# Fitting a minibinder to a bacterial glycosyl transferase

A phenylalanine sits on a loop in an otherwise helical patch of a putative glycosyl transferase from Enterobacteriaceae. This patch, a mix of hydrophobic and charged side chains, is the target for a 90-residue minibinder.

Target sequence: MPSKLTNILAVGGNAVITAEAHTELGQLCETFPGIAVCVEPESVEALVAGIRQALLLPKHNTVAREYAERTLDKENVLRQFINDIRG

Starting binder: GEERIVRKTVKFVLKQFRKYGDEDLDDFMRELRRILRDARRGGSKGLWKDLMRLLNKIVRHFRRRAHHNFENREMFEFFRDLLRELQKIQ

Co-folded model of the target and the binder:
């Protein structure tokens, strides 16, 4: 997961994701409807439509924010454990 | 030393599995509990090696299932990262 994307999701941004369905980002889009505006790659028309759609969506994407918070919590739990065993 | 890290790691992994609640993990939990017992008894040789081998099995288990649902993807990434960090300690 790209860190810039995670930051956008964490603030409730409406990201535009270009990815094929079989990829990691494509599966993210399928698993969490509404997390982002997901468009097919290599199509200028699809990209323009996706950007236009994202601009019309509400400013606070709750699905995106909740996903990002869950992911950051997992990362924090692991970091705390590693710090504990190192001493 | 190494026995402390092994004990703490096994307890940590067991805690994560109890939150996940999957019956398919029972064999992993049994192996984890064996490693914990051996660590508490003051050191069967190869505890670290046993733990690393088991963590690799756990990572492969979730890797094969990462495309099934997001929970499996999260567990794959979590254990992959845990294994990476532990390898840096040794």
């Amino acid at each position: 997961m790209p860190s810039k994307l995670t930051n956008i999701l964490a603030v409730g941004g409406n990201a535009v994701i270009t990815a094929e369905a079989h990829t990691e980002l494509g599966q993210l889009c399928e698993t969490f409807p509404g997390i982002a505006v997901c468009v097919e790659p290599e199509s200028v028309e699809a990209l323009v439509a996706g950007i236009r759609q994202a601009l019309l969506l509400p400013k606070h994407n709750t699905v995106a924010r909740e996903y990002a918070e869950r992911t950051l919590d997992k990362e924090n739990v692991l970091r705390q454990f590693i710090n504990d065993i190192r001493g | 030393g190494e026995e402390r890290i092994v004990r703490k790691t096994v307890k940590f992994v067991l805690k994560q599995f109890r939150k996940y609640g999957d019956e398919d993990l029972d064999d992993f939990m049994r192996e984890l509990r064996r490693i914990l017992r051996d660590a508490r008894r003051g050191g069967s040789k190869g505890l670290w090696k046993d733990l690393m081998r088991l963590l690799n099995k756990i990572v492969r288990h979730f890797r094969r299932r990462a495309h099934h649902n997001f929970e499996n993807r999260e567990m794959f990434e979590f254990f992959r990262d845990l294994l990476r960090e532990l390898q840096k300690i040794q």

Every structure and outcome here comes from computer predictions of the interface, with nothing measured in the lab. Each candidate is made from, and compared with, the working design, meaning the best sequence so far. At the start, binder helices 1 and 4 supply most of the contacts.

## 1. Three glutamates

Problem: What do E71R, E77Q and E85N do on binder helix 4?

Solution: Predicted binding is essentially unchanged, so the starting design stays. Asn85 still touches target Ile82 but loses the salt bridge to target Arg86. Gln77 removes a negative charge near target Glu24, which may offset that loss, while Arg71 finds no steady partner.

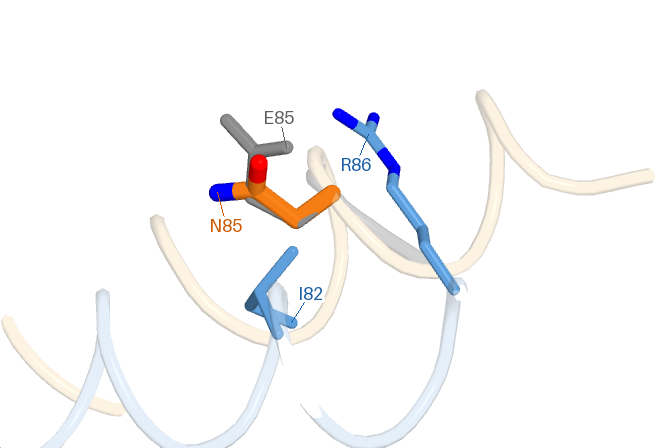
E85N beside target Ile82 and Arg86, with the old side chain gray, the new one orange and target residues blue. Dashes in these pictures mark polar contacts in a single prediction; only those that persist from model to model count as bonds in the text.

## 2. An arginine and two rings

Problem: How do R4E and F12V on helix 1 fare with F78R on helix 4?

Solution: They are predicted to be severely damaging, and the binder cannot be placed reliably. Originally, binder Arg4 hydrogen-bonds to the backbone of target Ile85, and binder Phe78 touches target Leu78. Binder Phe12 covers target Val77, Leu78 and Phe81, a hydrophobic patch that valine may be too small to span.

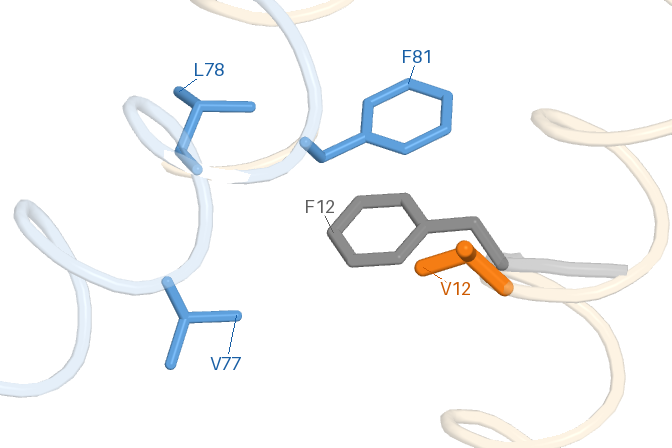
F12V on the earlier pose, with target Val77, Leu78 and Phe81.

## 3. A hydroxyl and two charges

Problem: What follows from F70Y, E77R and F78D on helix 4?

Solution: The candidate underperforms in silico, with an uncertain pose. Binder Phe70 normally lies against target Phe32 and Tyr67. Arg77 could relieve repulsion from target Glu24, but Asp78 would put a short, charged side chain against hydrophobic target Leu78, a plausible cost.

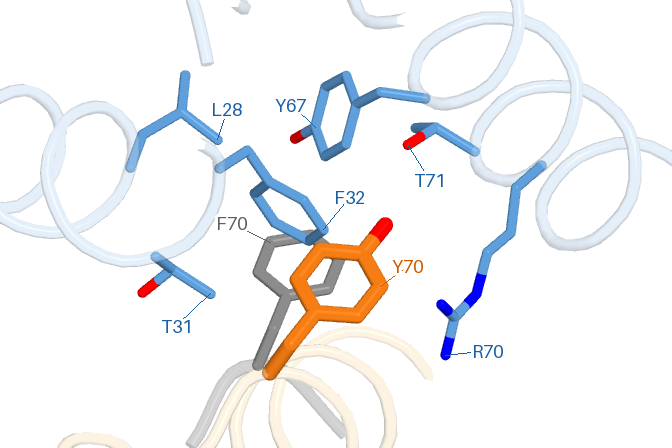
F70Y on the earlier pose, near target Phe32, Tyr67 and Arg70.

## 4. Two arginines

Problem: How does the interface respond to Q16R on helix 1 and E74R on helix 4?

Solution: Predicted binding is reduced, and no dependable pose emerges. Binder Gln16 only grazes target Lys74, but binder Glu74 forms a salt bridge with target Arg70. The substitutions remove that pairing and probably set positive charges against each other.

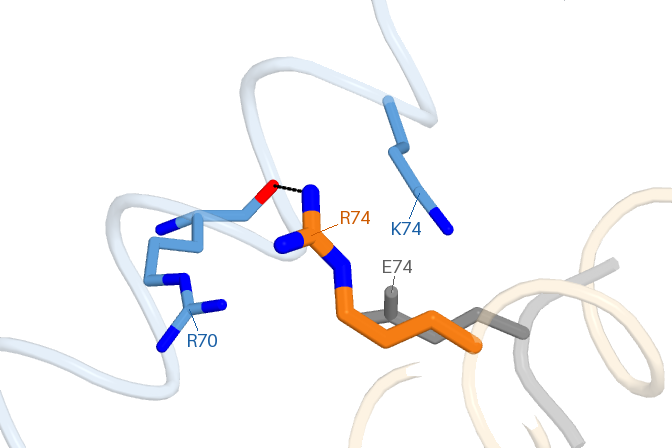
E74R with target Arg70 and Lys74.

## 5. Both ends of helix 4

Problem: What happens when F70Y comes with E85I and L86M?

Solution: The predicted effect is negative, and the new contacts are uncertain. Isoleucine cannot replace the salt bridge from binder Glu85 to target Arg86, while binder Leu86 has only a glancing contact with target Ile85 to lose. Tyr70 adds a hydroxyl near the target's aromatic rings, but its own effect is not isolated.

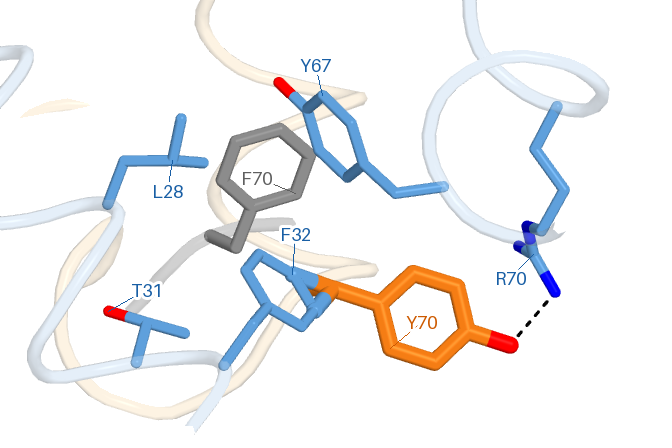
F70Y with target Leu28, Thr31, Phe32, Tyr67 and Arg70.

## 6. Smaller side chains

Problem: What comes of H67N on helix 3 and F78L on helix 4?

Solution: The pair is predicted to be tolerated, without a gain, and is not kept. Asn67 retains histidine's hydrogen bond to target Gln27 and adds one to target Thr31. The new leucine touches target Leu78 and also Lys74, suggesting that binder position 78 needs no ring.

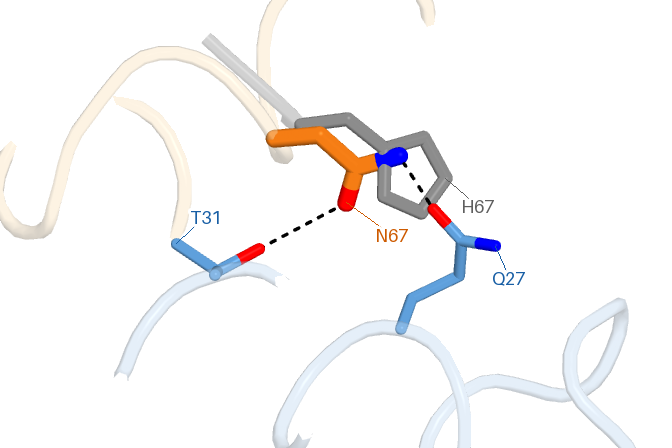
H67N with target Gln27 and Thr31, the old binder overlaid on the new pose.

## 7. Hydrophobic exchanges

Problem: How do F12I on helix 1 and L86W on helix 4 perform?

Solution: They are computed to be strongly unfavorable, leaving no trustworthy pose. Branched isoleucine may not cover target Val77, Leu78 and Phe81 as the flat ring does. Tryptophan may also crowd a spot where leucine just brushes target Ile85.

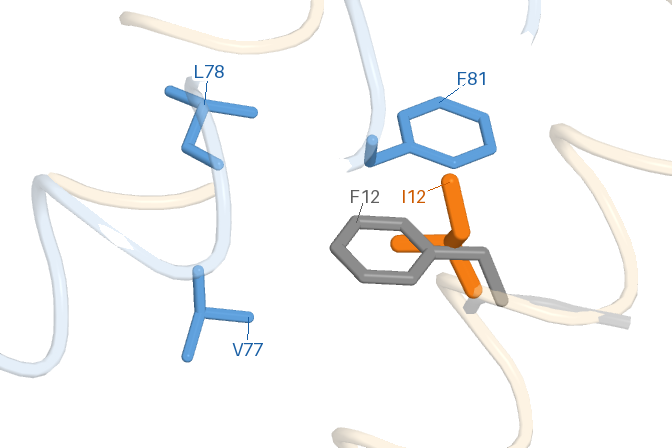
F12I on the earlier pose, with target Val77, Leu78 and Phe81.

## 8. A ring and a charge trade places

Problem: What does D27P on helix 2 do alongside F70R and R73Y on helix 4?

Solution: Predicted binding is greatly improved, and this becomes the working design. Tyr73 gives up arginine's salt bridge to target Glu24, hydrogen-bonds to that residue's backbone, and settles against target Gln27, Leu28 and Phe32. Binder Arg70 leaves target Tyr67, keeps target Phe32 and bonds to the backbone of target Thr31.

Nearby, binder Glu74 gains a salt bridge to target Lys74, and binder Glu77 a hydrogen bond to target Tyr67. The ring at 73 plausibly suits its largely hydrophobic surroundings, though credit cannot be divided: even Pro27, with no steady target contact, could influence the fold.

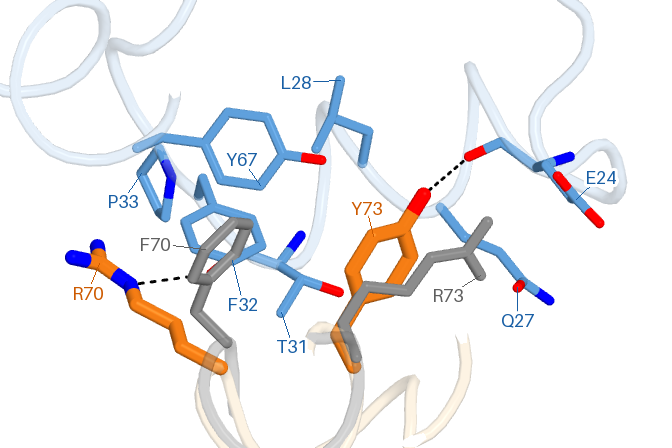
R73Y and F70R on the new pose, near target Glu24, Gln27, Leu28, Thr31 and Phe32.

## 9. Alanine and methionine

Problem: Where do Q16A and Y73M take the design?

Solution: This candidate underperforms in silico. Ala16 loses only a faint touch on target Val77. Met73 still meets target Gln27, Leu28 and Phe32 and adds Thr31, but lacks tyrosine's backbone hydrogen bond. That loss, or methionine's flexibility, may explain the drop.

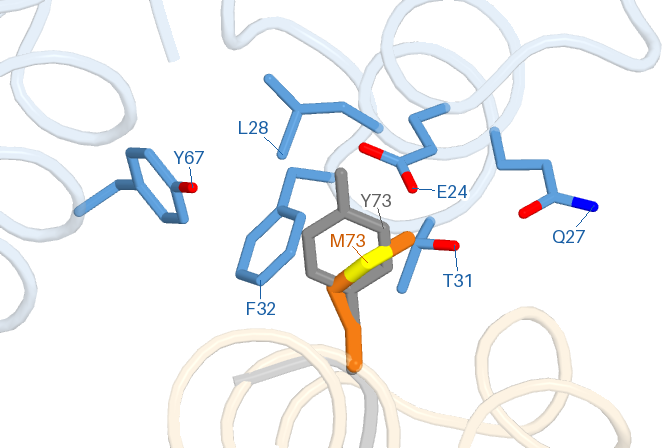
Y73M with target Glu24, Gln27, Leu28, Thr31 and Phe32.

## 10. Three nonpolar residues

Problem: What is the effect of R70I, E71A and E74V at the start of helix 4?

Solution: The set is predicted to be advantageous, and all three are carried forward. Ile70 trades the bond to target Thr31 for packing against target Phe32, Val63, Glu66 and Tyr67. Ala71 gains contact with target Arg70. Val74 loses glutamate's salt bridges but rests against target Tyr67, Arg70 and Lys74, probably using the nonpolar stems of the charged pair. The hydrogen bond from binder Tyr73 shifts to the backbone of target Leu28.

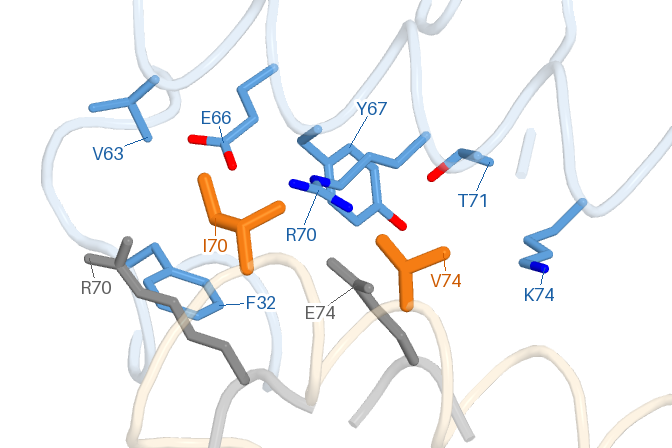
E74V and R70I with target Phe32, Val63, Glu66, Tyr67, Arg70 and Lys74.

## 11. Three aromatic substitutions

Problem: How do Y73F, E77H and L86F fare on helix 4?

Solution: The predicted effect is negative. Phe73 stays against the target but cannot bond to the backbone of target Leu28. His77 loses the hydrogen bond to target Tyr67, and binder Arg80 and Arg84 lose their salt bridges to target Glu24. New packing from Phe86 onto target Phe81 and Ile85 apparently does not compensate.

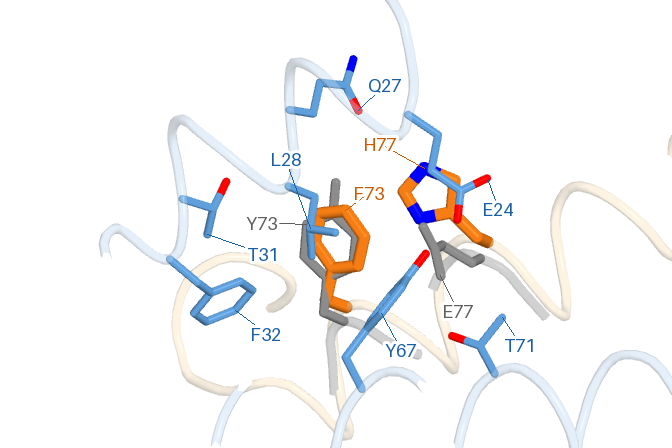
Y73F and E77H near target Glu24, Leu28, Phe32 and Tyr67.

## 12. The entrance to helix 4

Problem: What happens with N69S in the binder's loop, plus I70P and Y73F?

Solution: Predicted binding is sharply reduced. Ser69, like asparagine, only skims target Phe32. Pro70 keeps that target ring but loses target Val63, Glu66 and Tyr67, while Phe73 again lacks the backbone hydrogen bond. Both losses probably contribute.

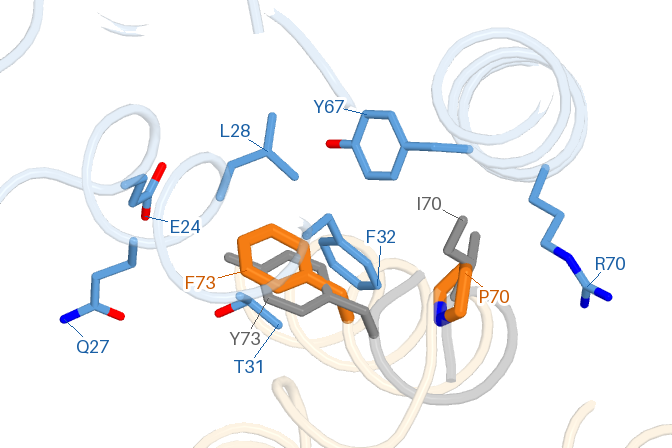
Y73F and I70P near target Leu28, Thr31, Phe32 and Tyr67.

## 13. Larger side chains

Problem: What do A66F on helix 3 and D81E and L86F on helix 4 bring?

Solution: They are computed to be highly unfavorable, and the binder's placement is unreliable. The original residues make only slight contact: Ala66 with target Thr31 and Phe32, Asp81 with target Leu78, and Leu86 with target Ile85. Crowding is possible, but the contacts do not establish a cause.

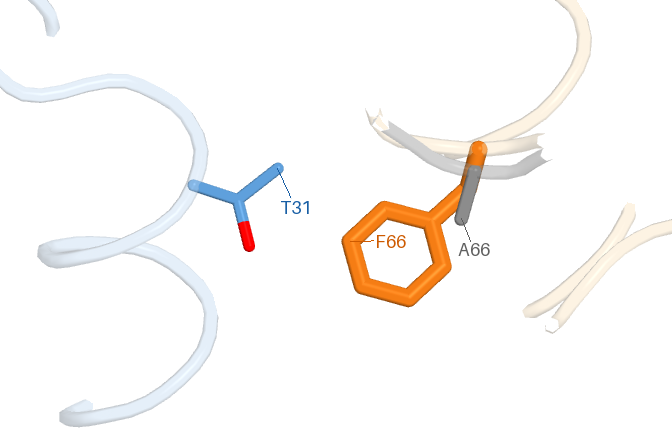
A66F on the earlier pose, beside target Thr31.

## 14. Across helices 3 and 4

Problem: How does the design respond to H67P, I70H and Y73N?

Solution: The combination is predicted to be very damaging. Short Asn73 loses tyrosine's hydrogen bond and hardly reaches target Phe32 and Tyr67. His70 retains those rings and meets target Arg70, but loses target Val63 and Glu66. Position 67 has little contact either way, though proline could disturb binder helix 3.

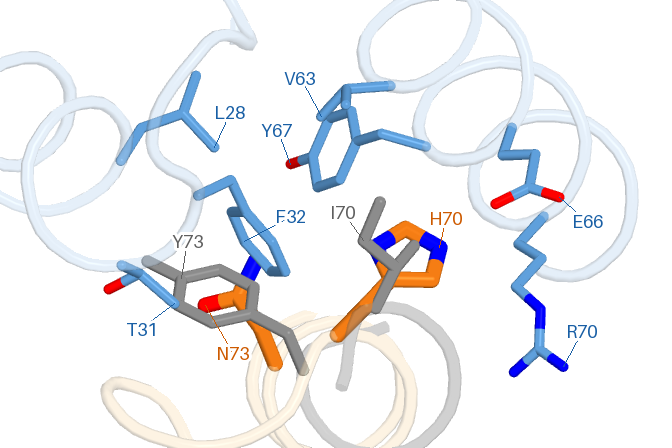
I70H and Y73N near target Leu28, Phe32, Val63, Tyr67 and Arg70.

## 15. Threonine and lysine

Problem: What results from I70T and F78K on helix 4?

Solution: The candidate outperforms the working design in silico and replaces it. Thr70 gives up target Val63 and Glu66, keeps target Phe32 and Tyr67, and adds a hydrogen bond to target Arg70. Lys78 lies against target Lys74 and Leu78 as phenylalanine does, presumably through its long carbon chain. Binder Glu77 gains a salt bridge to target Lys74, which loses its bond to binder Gln16. The new polar pairings may explain the gain.

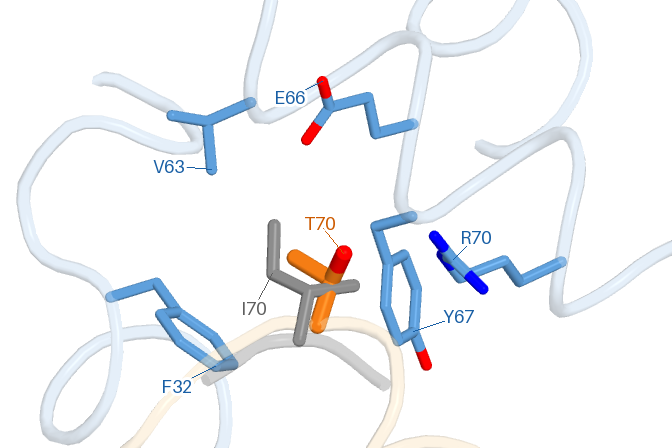
I70T with target Phe32, Val63, Glu66, Tyr67 and Arg70.

## 16. Two hydroxyl positions

Problem: What do T70P and Y73F do together?

Solution: Their predicted effect is strongly negative. Both new residues still touch target Phe32, but neither holds target Tyr67, and the hydrogen bonds to target Arg70 and the backbone of target Leu28 disappear. The hydroxyls seem valuable, although proline also changes the binder's backbone.

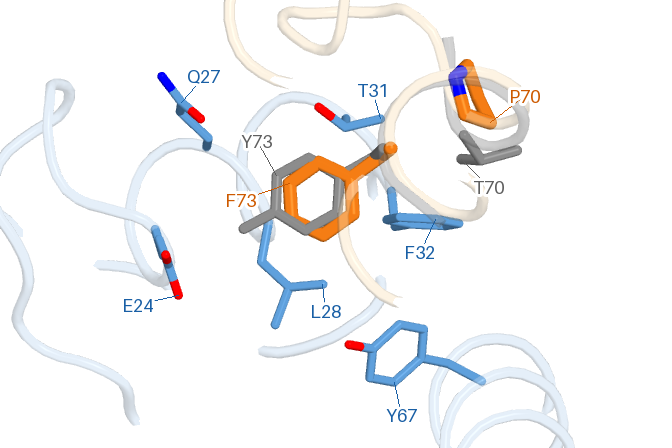
Y73F and T70P on the new pose, near target Leu28, Thr31, Phe32 and Tyr67.

## The resulting design

Candidate 15 is the overall best, with predicted binding greatly improved over the start. It carries D27P, F70T, E71A, R73Y, E74V and F78K.

Final sequence: GEERIVRKTVKFVLKQFRKYGDEDLDPFMRELRRILRDARRGGSKGLWKDLMRLLNKIVRHFRRRAHHNTANYVMFEKFRDLLRELQKIQ

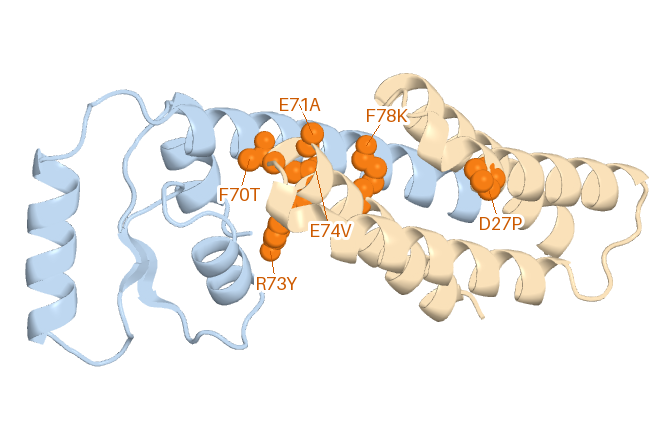
The final complex, with the target pale blue, the binder pale orange and side chains that differ from the start as orange spheres.

## What this target wants

Around target Phe32, the predictions favor side chains that both pack and hydrogen-bond: tyrosine at binder position 73 and threonine at 70, though 70 accepts several chemistries. Small nonpolar residues at binder positions 71 and 74 suit the stem of target Arg70, and binder position 78 accepts phenylalanine, leucine or lysine.

The target's hydrophobic stretch from Val77 to Ile85 is covered by binder Ile5, Thr9, Phe12, Leu82 and Ile89. Complementary charges complete the modelled interface: binder Lys8 and Lys19 pair with target Asp84 and Asp73, binder Glu77 and Asp81 with target Lys74, binder Arg80 and Arg84 with target Glu24, and binder Glu85 with target Arg86.

In the binder, the predictions disfavor replacing Phe12 or Tyr73, putting proline or tyrosine at 70 or arginine at 74, and adding bulk at 66 or 86. Each of these comes bundled with other substitutions, so the individual warnings remain inferences.